Biochemist: The target is Protein LST7 from Saccharomyces cerevisiae: MSSTVISLAHFCDKHGPRIISVTQSAEKGTLGEELLVPDYPTESYCESCLLQFPEESTRSMRCFIEDVPFITTQYSSIRYQLLNSIIKRAFSEETMIYDNMPFIFFDDLRGLNLVIGFKLYDENARGNERRYCFILTVDSRSHDDSMKMLSEHWNFIIGGFDKMIAYIKNIHKSEFLGKNKTVENNLETLNNNAFIGSYLRANKSKFGRNLVSLTDDKFLFVRIHKWNSFLLHTVMNENKLP

The starting antibody Fv, with its heavy chain (HC) and light chain (LC) each numbered sequentially, is: VH: QITLKESGPTLVKPTQTLTLTCTFSGFSLSVSGVAVSWIRQPPGKALEWLALIYWDDSKYYNPSLKSRLTVTKDTSKNQVVLTMTNMDPVDTATYYCARLEDYTYFDSWGQGTLVTVSS VL: DIQMTQSPSSLSTSVGDRVTITCRASQGISSYLAWYQQKPGKAPKLLIYEASSLESGVASRFSGSGSGTDFTFTISSLQPEDVATYFCQQFYSYPRTFGQGTKLEIK

Predicted structure:
Amino acid sequence: MSSTVISLAHFCDKHGPRIISVTQSAEKGTLGEELLVPDYPTESYCESCLLQFPEESTRSMRCFIEDVPFITTQYSSIRYQLLNSIIKRAFSEETMIYDNMPFIFFDDLRGLNLVIGFKLYDENARGNERRYCFILTVDSRSHDDSMKMLSEHWNFIIGGFDKMIAYIKNIHKSEFLGKNKTVENNLETLNNNAFIGSYLRANKSKFGRNLVSLTDDKFLFVRIHKWNSFLLHTVMNENKLP
Amino acid sequence: QITLKESGPTLVKPTQTLTLTCTFSGFSLSVSGVAVSWIRQPPGKALEWLALIYWDDSKYYNPSLKSRLTVTKDTSKNQVVLTMTNMDPVDTATYYCARLEDYTYFDSWGQGTLVTVSS
Amino acid sequence: DIQMTQSPSSLSTSVGDRVTITCRASQGISSYLAWYQQKPGKAPKLLIYEASSLESGVASRFSGSGSGTDFTFTISSLQPEDVATYFCQQFYSYPRTFGQGTKLEIK
Repeated sequence: MSSTVISLAHFCDKHGPRIISVTQSAEKGTLGEELLVPDYPTESYCESCLLQFPEESTRSMRCFIEDVPFITTQYSSIRYQLLNSIIKRAFSEETMIYDNMPFIFFDDLRGLNLVIGFKLYDENARGNERRYCFILTVDSRSHDDSMKMLSEHWNFIIGGFDKMIAYIKNIHKSEFLGKNKTVENNLETLNNNAFIGSYLRANKSKFGRNLVSLTDDKFLFVRIHKWNSFLLHTVMNENKLP
Repeated sequence: QITLKESGPTLVKPTQTLTLTCTFSGFSLSVSGVAVSWIRQPPGKALEWLALIYWDDSKYYNPSLKSRLTVTKDTSKNQVVLTMTNMDPVDTATYYCARLEDYTYFDSWGQGTLVTVSS
Repeated sequence: DIQMTQSPSSLSTSVGDRVTITCRASQGISSYLAWYQQKPGKAPKLLIYEASSLESGVASRFSGSGSGTDFTFTISSLQPEDVATYFCQQFYSYPRTFGQGTKLEIK
């Protein structure tokens, strides 16, 4: 595999490591239609694993930056096995502490990968936490070329992922605090706080929640797509960085 | 440069069908989350959203007018067409087409076309 | 349908004054609100998106704030070219709905 991609992945309670979204580019001047994947294996996807755009049936997004198409999909049919192997390695890495500290790994099969992990609170998740990461997978033409590209763009890529993670964490915190205030106020009025609260959590669901639900931001994946497309465009176009 | 331009009749008799065409340039309906929308404004009154059509041919209509509206597109011609049946004098308004990007708001508007409905 | 209610419906004030316009949604819309300026005989122009973000090329005297149901649009120092009608619009759900507008005039 020779193209550079950005992935968002999580560790699903039911399915283990799963890709939520992959952002890729196609050749300048084309529509990139070969990257628009119409068929997903939906039987293996739970709510927490789904890429969700504001239009219910949409599982892909395409934009153009300087005539280069950038496409975000749930998975890459060409690279599915490779990306699955990458995220299994990423989530099994004992040095990943999900505190926005980057780490990298390289091998002949997976190429060069820059990973930044983060966590979000979710009462429906095992341990009340969901683990996520952003991954840049660099062109595998050679280890030396991949390391040179990464080193030239290190601060830009890290800063870019940090900004998106900070955004996600901030709006998640705002949604979480808003819901907890409402629940506490209602329960105080009823004088049956512990039992009713336990019942409400059980009734809300044992199902995993996707990032849209956790943040109450129905445009979240549009933002992620646009941001990752910008980051990827900049990295792939070395001569246009200031 | 993004431009949109509305074209069609400026005078329509009651009960007739209005057909308006939006011709645009500087963007494509092949971009996900992009739509072209129709909005009207009666003289001196508020804007009213009518309909929109997305790149994937998904369509949304104002429920109060849904039975009278049809929106279609021709991506190769960069055109979107609004059809509104059974026109009435209360439908006299300036009709705008506008671009919606990323499922959001209307970031670029045409200059509008005044449609008068009278005998 | 989400109703958008603007206040005031009209406003007359002096050049250099601070102008404040409010918009209230009939239910929570997060930050999914836009502000438009419409000069007489012209199409609306987007000024503010997502409640507080300034559109490219728009003067910095315009600003917006708020979330949930209550939103505010501000002109920090009114200029003569700001004579227009201002509309809020929610993009939280369909149908897209607009406020009734605030007509701004110079004394």

Structural biologist: All structures and binding effects here are computational predictions, and none comes from an experiment.

Biochemist: What does HC Y103S + LC S93Q do, in the two CDR3 loops?

Structural biologist: Predicted affinity falls, so the starting design remains our reference. The HC Y103 ring lies against target F53, P54, E55, F219 and V222, whereas LC S93 only grazes target K218. The mutant cannot be placed reliably on the target. Losing that broad aromatic surface is a plausible cause, although the two replacements are not separated.

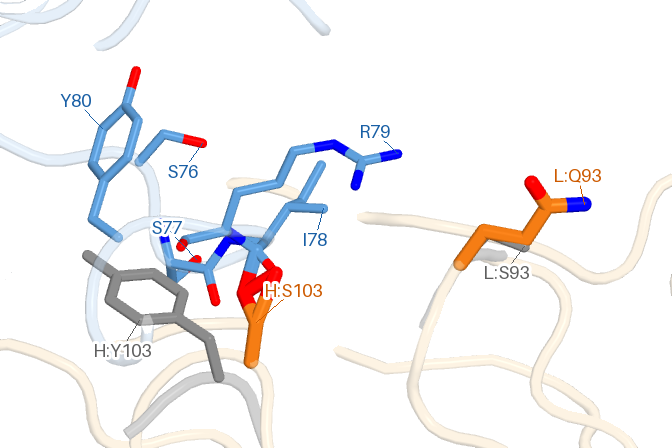
HC Y103S + LC S93Q near target S76 to Y80, with the old binder laid onto the new pose, old side chains gray, new ones orange and target residues blue. Only one of the repeated predictions is pictured each time, with dashes for its possible hydrogen bonds; some don't hold up in repeat predictions, and the text doesn't count them.

Biochemist: And HC V31T, in CDR-H1?

Structural biologist: It is probably a poorer predicted binder, and the reference stays. HC V31 rests against target F64. Threonine swaps one methyl group for a hydroxyl, which may suit that ring less well, but the mutant's pose is too uncertain to tell.

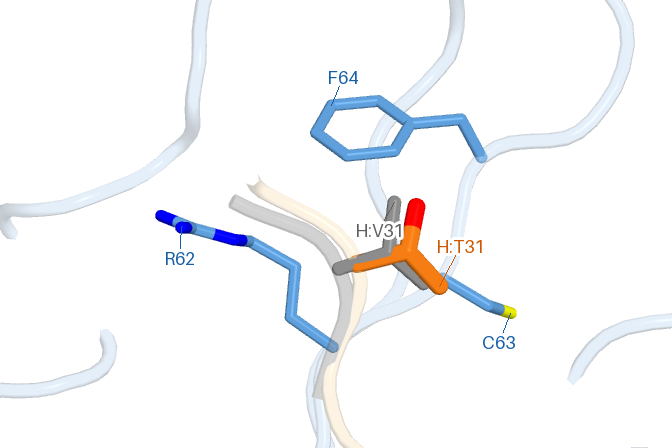
HC V31T beside target R62, C63 and F64.

Biochemist: What about HC S30L + V31T + A35S + L52S, across CDR-H1 and CDR-H2?

Structural biologist: Predicted affinity is far higher, and this becomes the reference. HC L30 keeps the backbone hydrogen bond to target R62 and adds hydrophobic contact with F64, while HC T31 now lies against target C63. HC 35 and 52 make no lasting target contact before or after. HC W55 shifts from target T58 to L36 and R62, LC Y94 meets target E55, and HC Y103 leaves target F219. Leucine covering F64 may make the threonine acceptable, but no single replacement can take the credit.

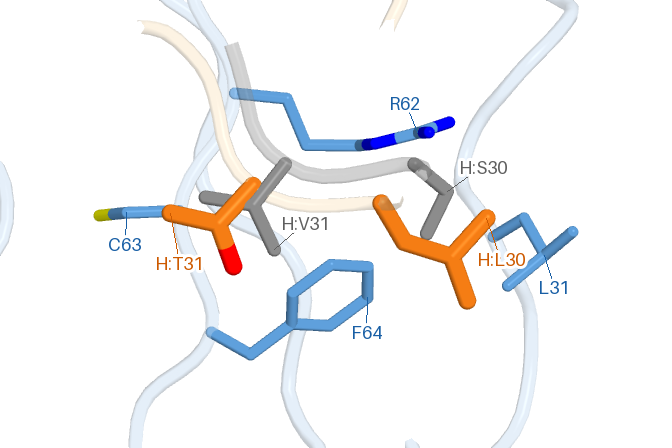
HC S30L + V31T with target L31, R62, C63 and F64.

Biochemist: How does HC L30T + D57R + Y61N compare?

Structural biologist: It is predicted to be harmful and is dropped. HC T30 retains the backbone bond to target R62 and the contact with F64, and also touches target L31. HC 57 and 61, in CDR-H2, have no stable target partner in either form. These contacts do not explain the decline.

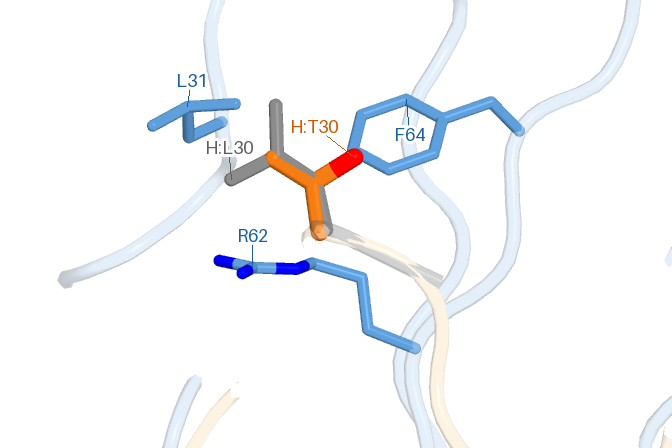
HC L30T with target L31, R62 and F64.

Biochemist: What happens with HC S52L + D57R + S108Y?

Structural biologist: Predicted affinity is lower, so the reference holds. None of these positions, in CDR-H2 and CDR-H3, steadily touches the target. Elsewhere, LC Y94 loses target E55, although new contacts appear, including a salt bridge from HC E101 to target K226. The effect seems indirect. HC D57R is shared with the previous mutant, which makes it a suspect without establishing its role.

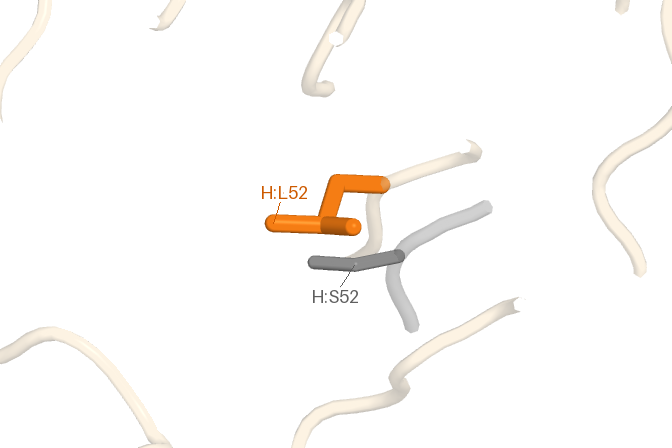
HC S52L, with no target residue close enough to be drawn.

Biochemist: And HC D56R + Y61N, both in CDR-H2?

Structural biologist: The pair is predicted to be harmless, but brings no gain and is not kept. HC D56 skims target T58, the arginine only skims V37 and S60, and HC 61 stays out of contact. HC W55 and S58 gain hydrogen bonds to target E55. The charge reversal may be tolerated because position 56 sits at the rim.

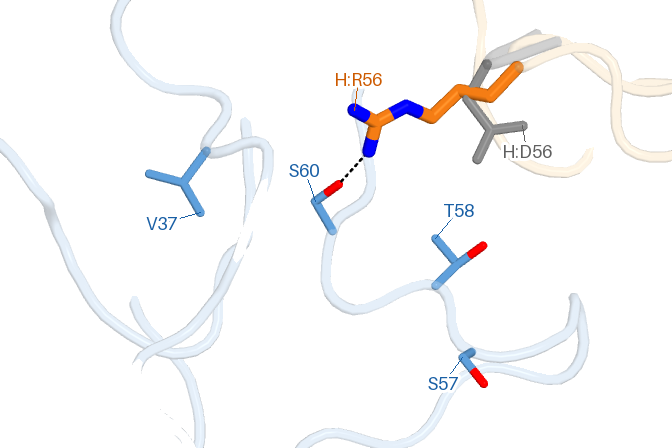
HC D56R near target V37, S57, T58 and S60.

Biochemist: What does LC S30N + E55Q do, in CDR-L1 and CDR-L2?

Structural biologist: Predicted affinity rises, and both replacements enter the reference. LC S30 has no regular partner, but asparagine hydrogen-bonds to both the backbone and side chain of target D216. Its longer side chain and donor amide suit that acidic loop. LC 55 remains off the interface. HC E101 also pairs with target K226, and HC Y103 reaches target M61. The asparagine offers the most direct explanation, though it is not tested alone.

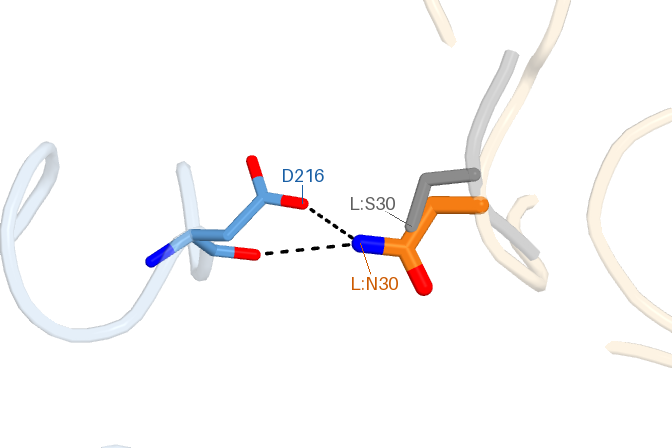
LC S30N beside target D216.

Biochemist: How about HC L30R + S58K + Y60R?

Structural biologist: Predicted affinity is about the same, and the reference is unchanged. HC R30 keeps the backbone bond to target R62 and lies against L31 and F64. In CDR-H2, HC 58 trades a hydrogen bond to target S57 for a salt bridge with E55, and HC 60 goes from resting against that glutamate to pairing with its charge. LC N30 loses its bond to the target D216 side chain. The cost of stripping water from the new charges may offset their attraction.

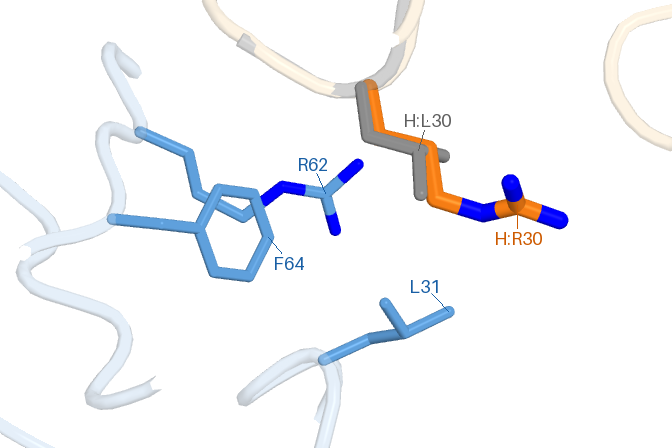
HC L30R with target L31, R62 and F64.

Biochemist: And HC L30R + S58K + E101Q?

Structural biologist: This is an equally good predicted binder, more or less, and is not adopted. HC R30 sits as before, while HC K58 now bonds to the backbone of target E55 and E56. In CDR-H3, neutral HC Q101 gives up the salt bridge and merely brushes target K226. That bridge appears dispensable, unless the other changes compensate.

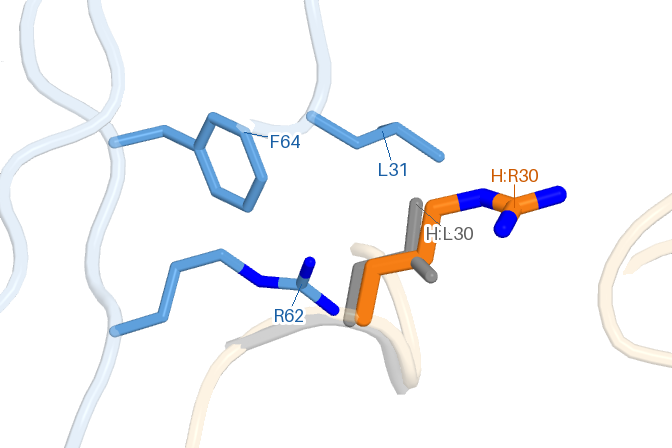
HC L30R alongside target L31, R62 and F64.

Biochemist: What does HC L30R do alone?

Structural biologist: Predicted affinity hardly moves, so leucine stays in the reference. Arginine preserves the contacts with target R62 and F64 and adds L31, while HC Y103 loses target M61 and LC N30 loses the target D216 side chain. Arginine's long aliphatic stem can apparently stand in for leucine, and the backbone bond needs no particular side chain.

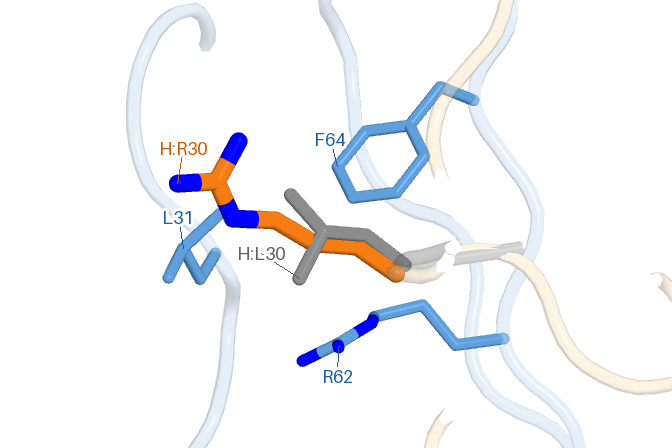
HC L30R next to target L31, R62 and F64.

Biochemist: And HC L30R + S58K + T104Q?

Structural biologist: It is a better predicted binder and becomes the reference. HC R30 again covers target L31 and F64, and HC K58 leans on target S57 in place of serine's hydrogen bond. In CDR-H3, HC Q104 contacts target F219, as threonine does. HC D56, Y60 and Y103 gain contacts along the target loop from E55 to T58, though Y103 leaves E55 and M61. The earlier neutral mutants point toward T104Q, perhaps through a slight reseating of the loops, but it may depend on its companions.

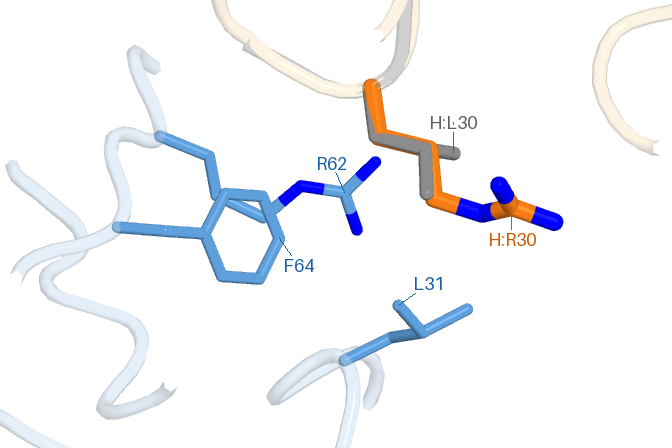
HC L30R shown with target L31, R62 and F64.

Biochemist: What comes of HC D56E + Y61N + S108Y?

Structural biologist: Predicted affinity stays roughly level, and these are not carried forward. HC D56 rests on target T58, which the longer glutamate scarcely touches. HC 61 and 108 remain without partners. HC Y103 regains target E55 and M61 but loses its bond to S57, and HC R30 leaves target L31. The exchanges seem to balance.

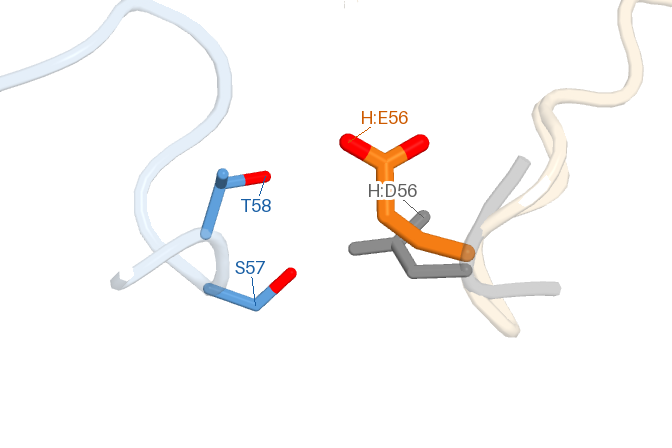
HC D56E near target S57 and T58.

Biochemist: What about HC R30E + E101W?

Structural biologist: Predicted affinity falls sharply, and the reference stands. There, HC R30 contacts target L31, R62 and F64, and HC E101 pairs with target K226. The mutant has no trustworthy pose. Glutamate may bring its charge too near a hydrophobic patch, or tryptophan may be too bulky beside the lysine; either or both could be responsible.

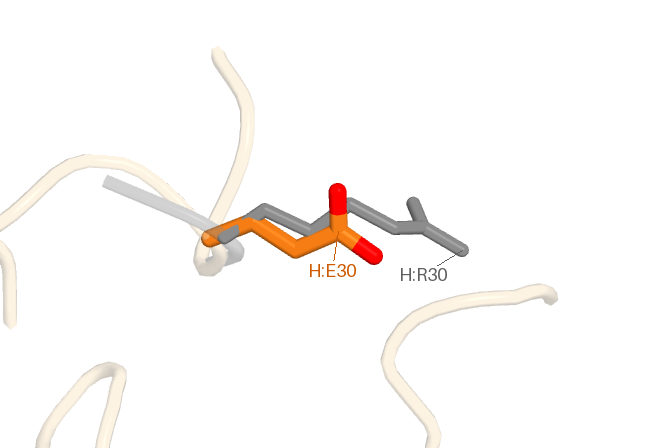
HC R30E, with the old binder laid onto the new pose and no target residue close enough to be drawn.

Biochemist: How does HC S35A + K59T + Y60R fare?

Structural biologist: It is a poorer predicted binder and is set aside. HC Y60 lies against target E55 and bonds to its backbone, whereas arginine forms a salt bridge with it. HC 35 and 59 have no steady contacts either way, yet HC W55 loses target L36 and HC D56 loses target T58. Those two replacements might alter how the loops are supported, since Y60R is tolerated in an earlier combination.

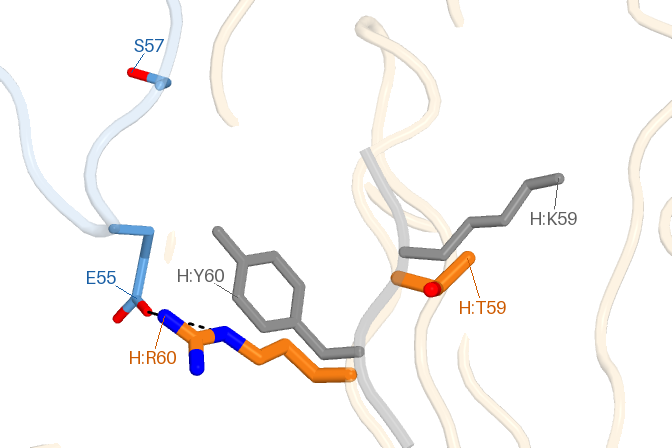
HC Y60R + K59T with target E55 and S57.

Biochemist: And HC Y60R + E101Q?

Structural biologist: The pair is predicted to be slightly helpful and joins the reference. HC R60 again replaces tyrosine's contacts with a salt bridge to target E55, while HC Q101 lets go of target K226. HC R30 leaves target L31 and pairs with D67, HC Y103 regains target E55, and LC Y92 settles against target K218. Contacts with target T58 and between HC D102 and target V222 are lost. Both replacements make the binder more positive, which may suit this largely acidic site, but their shares of the small gain are unknown.

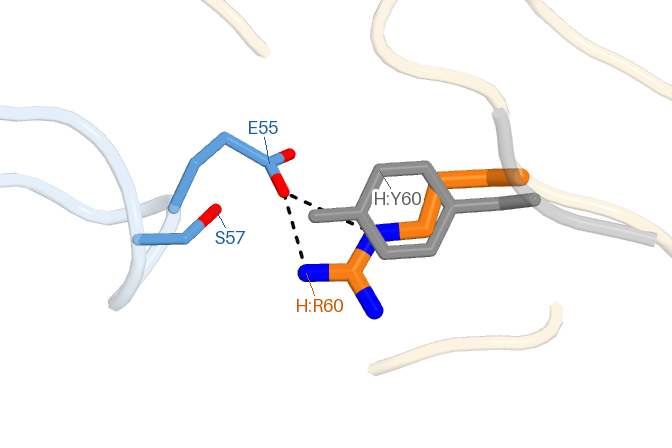
HC Y60R with target E55 and S57.

Biochemist: What does HC K58H + Q104L do?

Structural biologist: Predicted affinity is far lower, so neither is kept. HC K58 only brushes target S57 and T58, and histidine sits more closely against S57. HC L104 still contacts target F219, but lacks glutamine's polar amide. Further away, HC W55 loses target L36 and R62, and HC R30 loses its bridge to target D67. That suggests a shift in how the heavy chain sits, though the local contacts do not account for so large a drop.

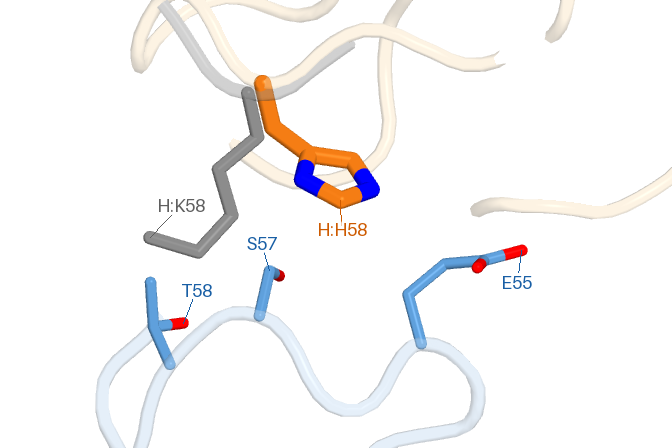
HC K58H near target E55, S57 and T58.

Biochemist: And HC Y103K, in CDR-H3?

Structural biologist: It is a much poorer predicted binder, and the tyrosine stays. Its ring spans target P54, E55, M61, F219 and V222; with lysine, no dependable binding pose emerges. A flexible, charged chain presumably cannot fill that mostly hydrophobic patch, even with a glutamate nearby. This single replacement agrees with the earlier serine mutant in suggesting that the ring matters.

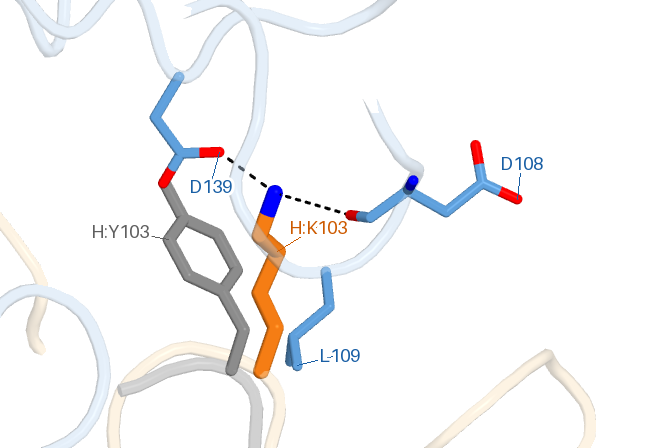
HC Y103K near target D108, L109 and D139, with the old binder laid onto the new pose.

Biochemist: Which design is best overall?

Structural biologist: The one carrying HC S30R + V31T + A35S + L52S + S58K + Y60R + E101Q + T104Q and LC S30N + E55Q. It is a far better predicted binder than the start, with a confidently modelled interface: VH: QITLKESGPTLVKPTQTLTLTCTFSGFSLRTSGVSVSWIRQPPGKALEWLASIYWDDKKRYNPSLKSRLTVTKDTSKNQVVLTMTNMDPVDTATYYCARLQDYQYFDSWGQGTLVTVSS VL: DIQMTQSPSSLSTSVGDRVTITCRASQGINSYLAWYQQKPGKAPKLLIYEASSLQSGVASRFSGSGSGTDFTFTISSLQPEDVATYFCQQFYSYPRTFGQGTKLEIK

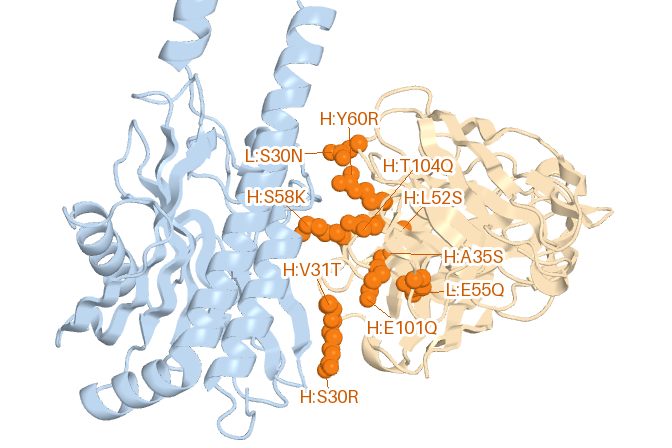
The whole final complex, with the target pale blue, the binder pale orange and side chains that differ from the start as orange spheres.

Biochemist: So what does this target want from a binder?

Structural biologist: The predictions favor an aromatic anchor, HC Y103, against target P54, M61, F219 and V222, with HC Q104, LC Y32 and LC F91 also gathered around F219. Along the target strand from M61 to F64, they favor backbone hydrogen bonds from HC 30 and S32, with HC T31 and W55 alongside and leucine or arginine at HC 30 to cover F64.

Around this core, the favored design matches polar partners: HC R60 with target E55, LC N30 with target D216, and the unchanged HC D102 and LC E50 with target K226 and R223. Extra salt bridges do not reliably raise predicted affinity.

The clearest thing to avoid is a small or charged residue at HC 103. The predictions also disfavor HC R30E + E101W, HC K58H + Q104L, and the combinations that contain HC D57R or undo the serines at HC 35 or 52, although individual blame within those sets remains uncertain.